The nanobody in this run covered a mixed surface on a Campylobacter protein of the Sua5/YciO/YrdC/YwlC family, possibly a single domain of it. Helices, strands and loops met there, setting aliphatic and aromatic side chains beside polar groups and exposed backbone. All structures and binding effects described here were computed by a model, and none is an experimental finding.

Target sequence: MTKPKLYLAQTDTTAGLLSQDLARLNLAKARPASKPCLITLPDFARLREIAKAPVAHRRRIRASKKTTYLYPNGTAARVVNNGAHQKFLSRLGWAFSSSANRHGDKFDESFAKSVADEVVSERLFEGEASSMFRLSRTRLRRLR

Starting nanobody: EVQLVESGGGLVQAGGSLRLSCVASGITSPLIGQAWYRQPPGNERDWVATILGSLITYADSVKGRFTVSRDNAKNTLYLQMNSLEPEDTATYYCWDYQRRIWGQGTLVTVSS

Predicted complex (target, then binder):
Amino acid sequence: MTKPKLYLAQTDTTAGLLSQDLARLNLAKARPASKPCLITLPDFARLREIAKAPVAHRRRIRASKKTTYLYPNGTAARVVNNGAHQKFLSRLGWAFSSSANRHGDKFDESFAKSVADEVVSERLFEGEASSMFRLSRTRLRRLR
Amino acid sequence: EVQLVESGGGLVQAGGSLRLSCVASGITSPLIGQAWYRQPPGNERDWVATILGSLITYADSVKGRFTVSRDNAKNTLYLQMNSLEPEDTATYYCWDYQRRIWGQGTLVTVSS
């Protein structure tokens, strides 16, 4: 149908750039085309397609808000299970996500709108980044 | 020593078909996220398709003509290319999201 766009949206955490094309997203942020980004998902069914949640952490993961986990297989992912951003992700299926700023810079709405193909939120603002934890079989370690 | 090796490229007439393979070796964990990119002569790499677990997405220019599949037992990613057009002429690369590596590419030339 149409090529994947670079979307600008108010996510569950902060204004973000989102795409299913990782190279497109990285280009907008002036970083190497293959630099990994976290994956955002609208539900846990899709999460199970890309990562195995250790049994010891499943309750924590399902109860989490605004939290990104680095799973044992190396996947960094956040499930957004409510709100307007969840509805957007449900239409897309999944997206790579990064904060809506030049690499190393603070949020600039004019810049973000200039690089995005589509703006999907009326109000955009800088919020706090997600909490991030690395998961192993029985342990977790805060990364931020 | 993880390596990705693409193969299956060649010369084909417009309307024809080719099947590309990307074999991953040196793998110690399952393949989850991979992509096909292509670089037309004299141009930058363009995204073709991404597979993420069972979720597959395509660039509009190839949707309906190209199909991605993966055989996890063989650690091989495939790109079935049908109804090829001269605009599909490019070097095709596979990319592995988790290991952050590219293959060396396989050349596809579509003649009119």

Residues are numbered sequentially along each chain, not by an antibody scheme. Every mutation was in the nanobody, and each mutant was compared with its parent, the best design up to that point.

## Mutant 1: S54L

S54L, in CDR2, was predicted to impair binding. The serine had hydrogen-bonded to target E49 through both backbone and side chain. Leucine has no hydroxyl to offer a carboxylate, a likely cost, although the model could not place this mutant reliably.

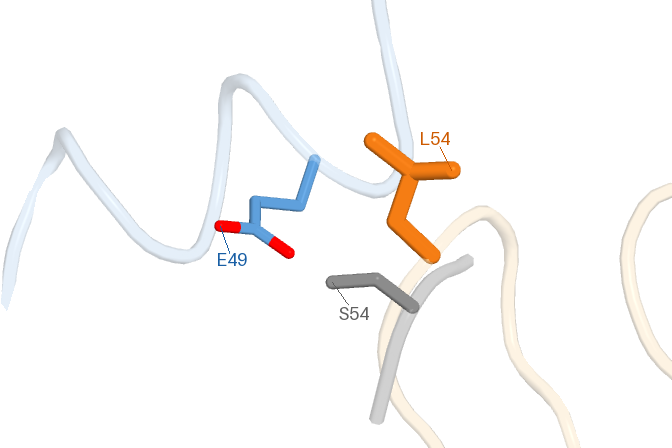
S54L is shown beside target E49, with the old side chain in gray, the new one in orange and the target's residues in blue. Only one of the repeated predictions is pictured each time, with dashes for its possible hydrogen bonds; the text counts only contacts that most of the models share.

## Mutant 2: T57L

T57L, also in CDR2, scored far below the parent. Threonine had rested against target Q20 and W94, whereas the mutant had no dependable binding pose. Leucine may have been too large or too nonpolar beside the glutamine.

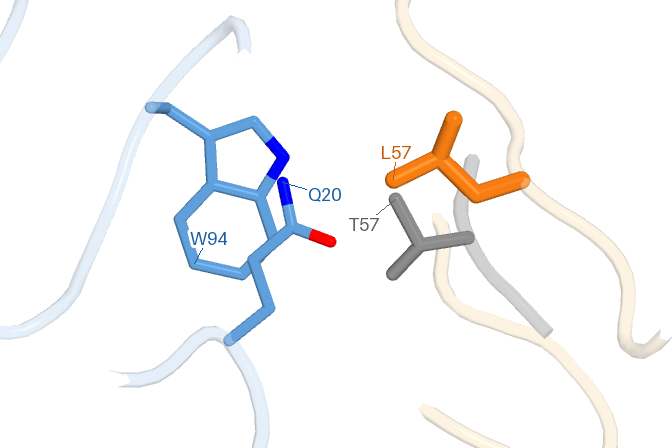
T57L is shown with target Q20 and W94.

## Mutant 3: L52F/Y97R

L52F/Y97R was much less likely to bind, by the model. L52 in CDR2 had contacted a hydrophobic patch formed by target I39, I50 and W94. Y97 in CDR3 had lain against target I39 and F96 and hydrogen-bonded to the backbone of C37. Arginine would bring charge to these nonpolar surroundings, but the pair's effects could not be separated, and no convincing complex emerged.

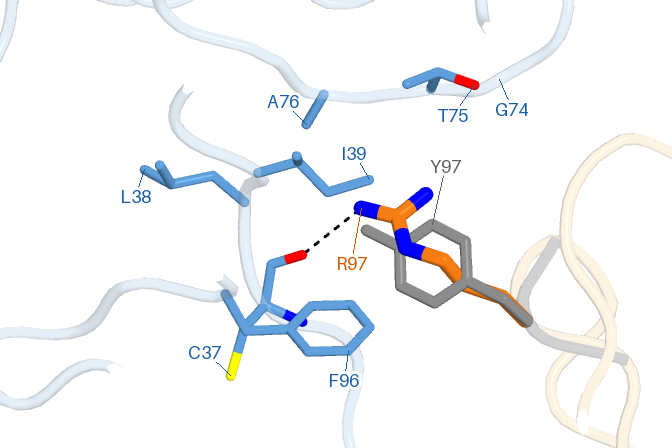
Y97R is shown among target residues including C37, I39 and F96.

## Mutant 4: G53A

G53A, in CDR2, ranked far lower than the parent. Glycine had only grazed target E49 and I50, so its contacts did not explain why the pose became uncertain. The loop may have needed a backbone shape that glycine adopts easily, or lacked room for a methyl group.

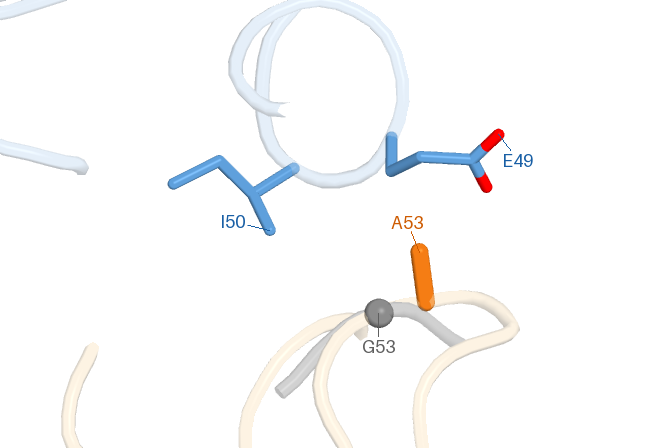
G53A is shown next to target E49 and I50.

## Mutant 5: L52I

L52I was predicted to be very harmful. Leucine's fit against target I39, I50 and W94 gave way to an unresolved binding mode. Isoleucine is the same size but branches closer to the backbone, suggesting that shape mattered here beyond hydrophobicity.

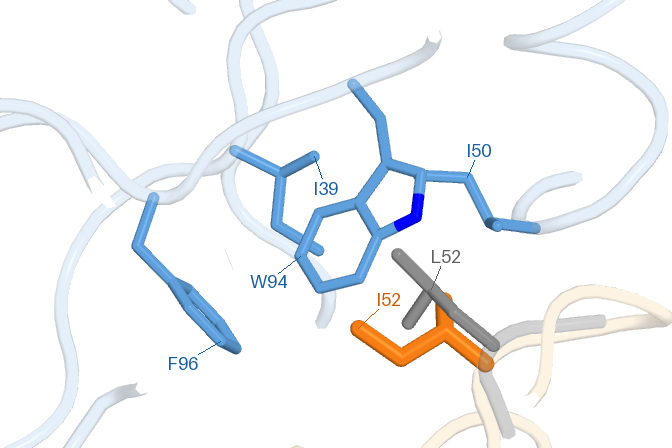
L52I is shown with target I39, I50, W94 and F96.

## Mutant 6: A59M/W95Y

A59M/W95Y scored below the parent. In CDR2, A59 had made no lasting contact, and methionine merely brushed target T2. In CDR3, W95 had touched target L22 and S34, while the smaller tyrosine reached only L22. Nanobody Y97 also lost its hydrogen bond to the target's C37 backbone. These losses may have been responsible, though neither mutation was tested alone.

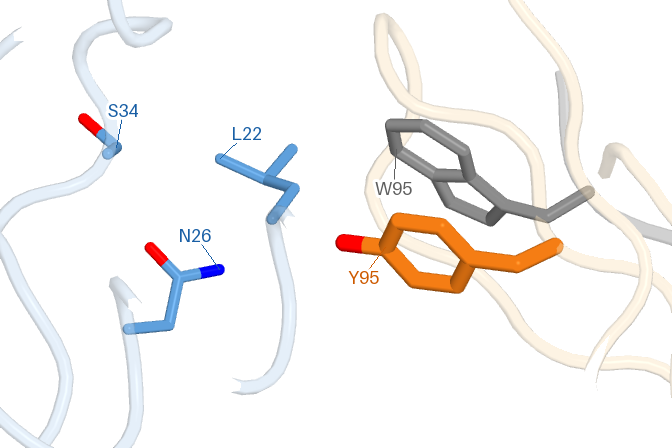
W95Y is shown with target L22, N26 and S34.

## Mutant 7: T50K

With T50K, in CDR2, the design was far less likely to bind, by the model, and had no trustworthy pose. Threonine had sat against target W94. A long, charged lysine was probably hard to accommodate in its place.

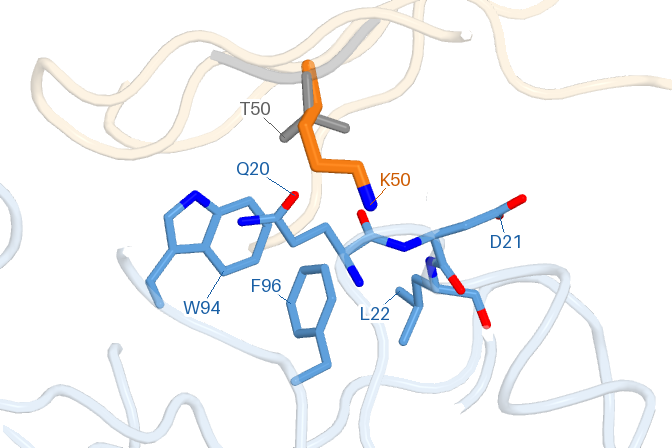
T50K, laid onto the earlier design's pose, is shown near target Q20, W94 and F96.

## Mutant 8: T57S

T57S was predicted to improve binding. Where threonine had simply leaned on target Q20 and W94, serine hydrogen-bonded to both, and nanobody T50 gained a hydrogen bond to the Q20 backbone. Removing the methyl group may have let the hydroxyl settle closer, consistent with the poor showing of leucine. This mutant became the parent.

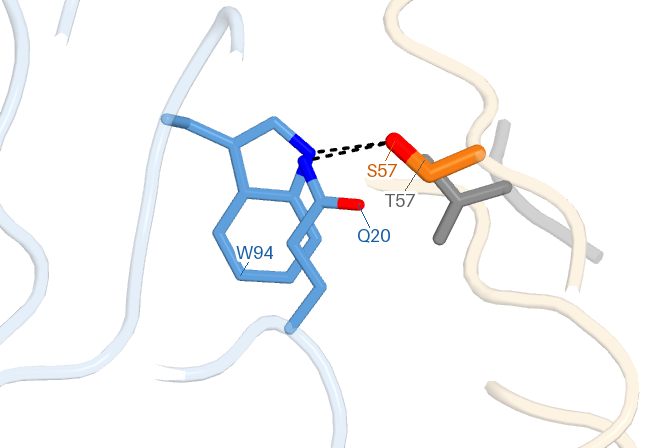
T57S is shown with target Q20 and W94.

## Mutant 9: L52V/S57F

L52V/S57F ranked far below the new parent, with its placement on the target left in doubt. Valine shortened the side chain that had reached target I39 and W94, and phenylalanine removed the hydroxyl that had bonded to Q20 and W94. Either could have accounted for the drop.

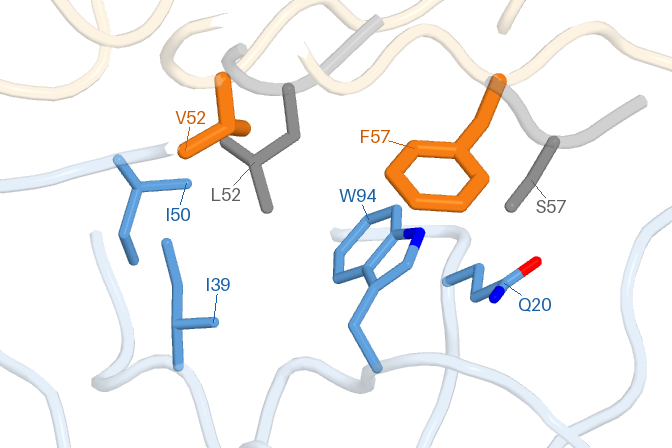
L52V/S57F is shown with target Q20, I39, I50 and W94.

## Mutant 10: T50Q

T50Q was predicted to impair binding severely. In the parent, threonine both touched target W94 and hydrogen-bonded to the Q20 backbone; with glutamine, the model found no firm arrangement. Since neutral glutamine and charged lysine both fared badly, length seemed a better explanation than charge.

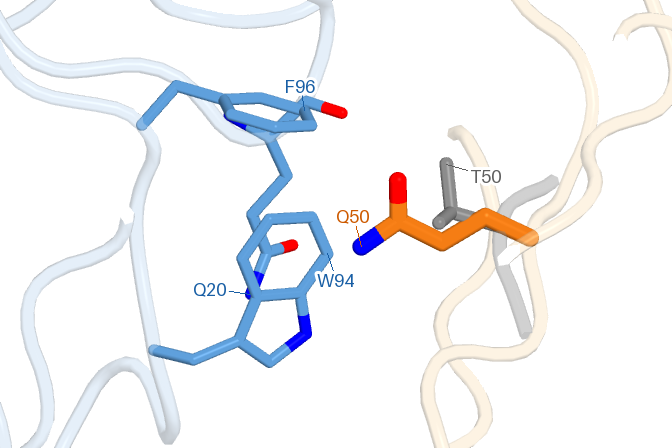
T50Q, laid onto the earlier design's pose, is shown with target Q20, W94 and F96.

## Mutant 11: L31M/L55M

L31M/L55M scored above the parent. Position 31, in CDR1, made no consistent target contact with either residue. In CDR2, L55 had touched target R46, E49 and W94, and methionine kept R46 and W94. Nanobody Q98 lost its hydrogen bond to the backbone of target N73. The contacts thus did not explain the gain, and neither mutation could be credited alone. Both were carried forward.

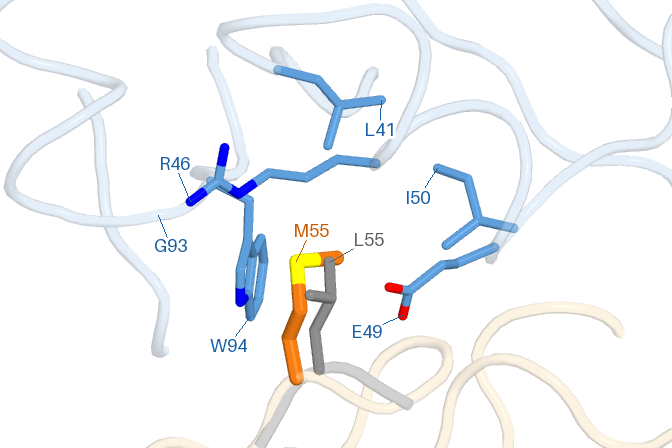
L55M is shown among target residues including R46, E49 and W94.

## Mutant 12: L52F

L52F, this time alone, ranked lower than the parent. Phenylalanine kept leucine's contacts with target I39, I50 and W94 and added F96. Nanobody Q98 regained its bond to target N73, while framework D60 lost touch with target T2. Reaching more of the patch was not enough, perhaps because the rigid ring fitted it less comfortably than leucine.

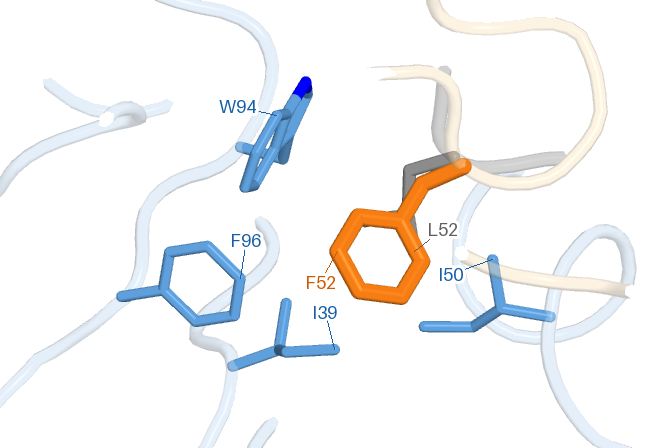
L52F is shown with target I39, I50, W94 and F96.

## Mutant 13: G33V

G33V, in CDR1, was predicted to be helpful. Glycine had made no stable contact, while valine lightly touched target I39, I50 and F96. The bond from nanobody Q98 to the target's N73 backbone also returned. Valine may have filled a small gap over the hydrophobic patch or steadied the loop. This mutant became the parent.

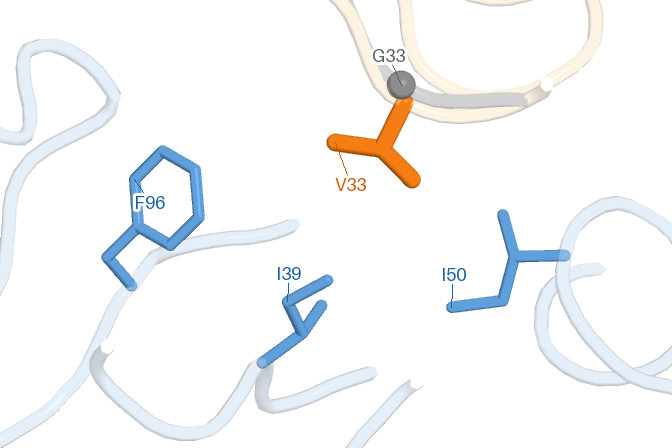
G33V is shown with target I39, I50 and F96.

## Mutant 14: I32F/Y97Q

I32F/Y97Q scored far below the parent. In CDR1, phenylalanine touched target I50 just as isoleucine had. At position 97, glutamine kept tyrosine's contact with target F96 and its bond to the C37 backbone, but lost P36 and I39. Nanobody R100 gained a hydrogen bond to the target's G74 backbone, yet framework Y37 lost its bonds to target D21 and A23, and nanobody T50 its bond to Q20. Losing the tyrosine ring may have loosened the interface, though I32F could also have contributed.

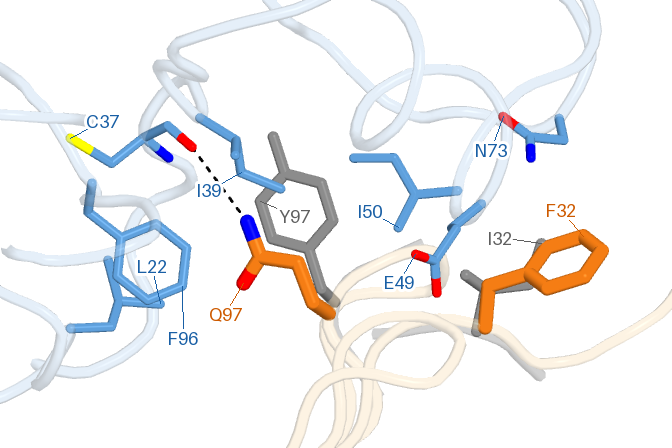
I32F/Y97Q is shown among target residues including C37, I39, I50 and F96.

## Mutant 15: V33F/S54R

V33F/S54R was predicted to be strongly harmful. Phenylalanine replaced valine's light touches with fuller packing against target I39, W94 and F96. Arginine kept the backbone hydrogen bond to target E49 and traded serine's side-chain bond for a salt bridge. However, nanobody T50 and Q98 lost their bonds to the backbone of target Q20 and N73. One or both larger side chains may have nudged the nanobody out of position.

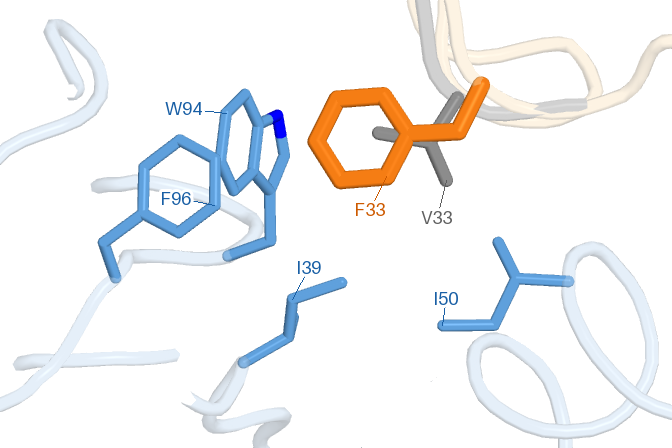
V33F is shown with target I39, I50, W94 and F96.

## The resulting design

The best design was mutant 13, carrying L31M/G33V/L55M/T57S. It ranked far above the starting nanobody, and its interface was predicted with confidence.

Final nanobody: EVQLVESGGGLVQAGGSLRLSCVASGITSPMIVQAWYRQPPGNERDWVATILGSMISYADSVKGRFTVSRDNAKNTLYLQMNSLEPEDTATYYCWDYQRRIWGQGTLVTVSS

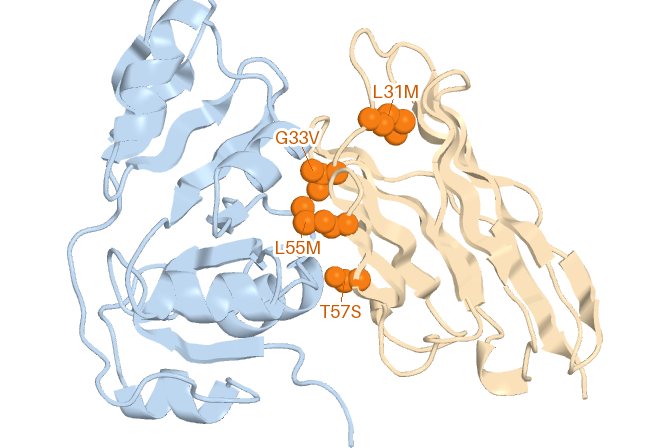
The whole final complex is shown with the target in pale blue, the nanobody in pale orange and the side chains that differ from the start as orange spheres.

## What this target wants

Over the hydrophobic patch of target I39, I50, W94 and F96, the predictions favored closely fitted nonpolar side chains: leucine specifically at nanobody position 52, a modest valine at 33, and tyrosine at 97, which also bonded to the target's C37 backbone. Around it they favored small hydroxyl residues, with T50 and S57 facing target Q20 and S54 facing target E49, and they preferred glycine at 53 to alanine.

The best design also kept nanobody I32 against target I50, M55 against R46 and W94, and W95 against L22, though these positions were only changed in pairs. Framework Y37 and W47, never mutated, covered the target's Q20 to A23 stretch.

The predictions argued against longer side chains at nanobody positions 50 and 57, leucine at 54, and isoleucine or phenylalanine at 52. More tentatively, they disfavored removing the ring at 97 or combining bulky residues at 33 and 54. An extra contact or salt bridge did not ensure a higher rank, particularly when hydrogen bonds were lost elsewhere.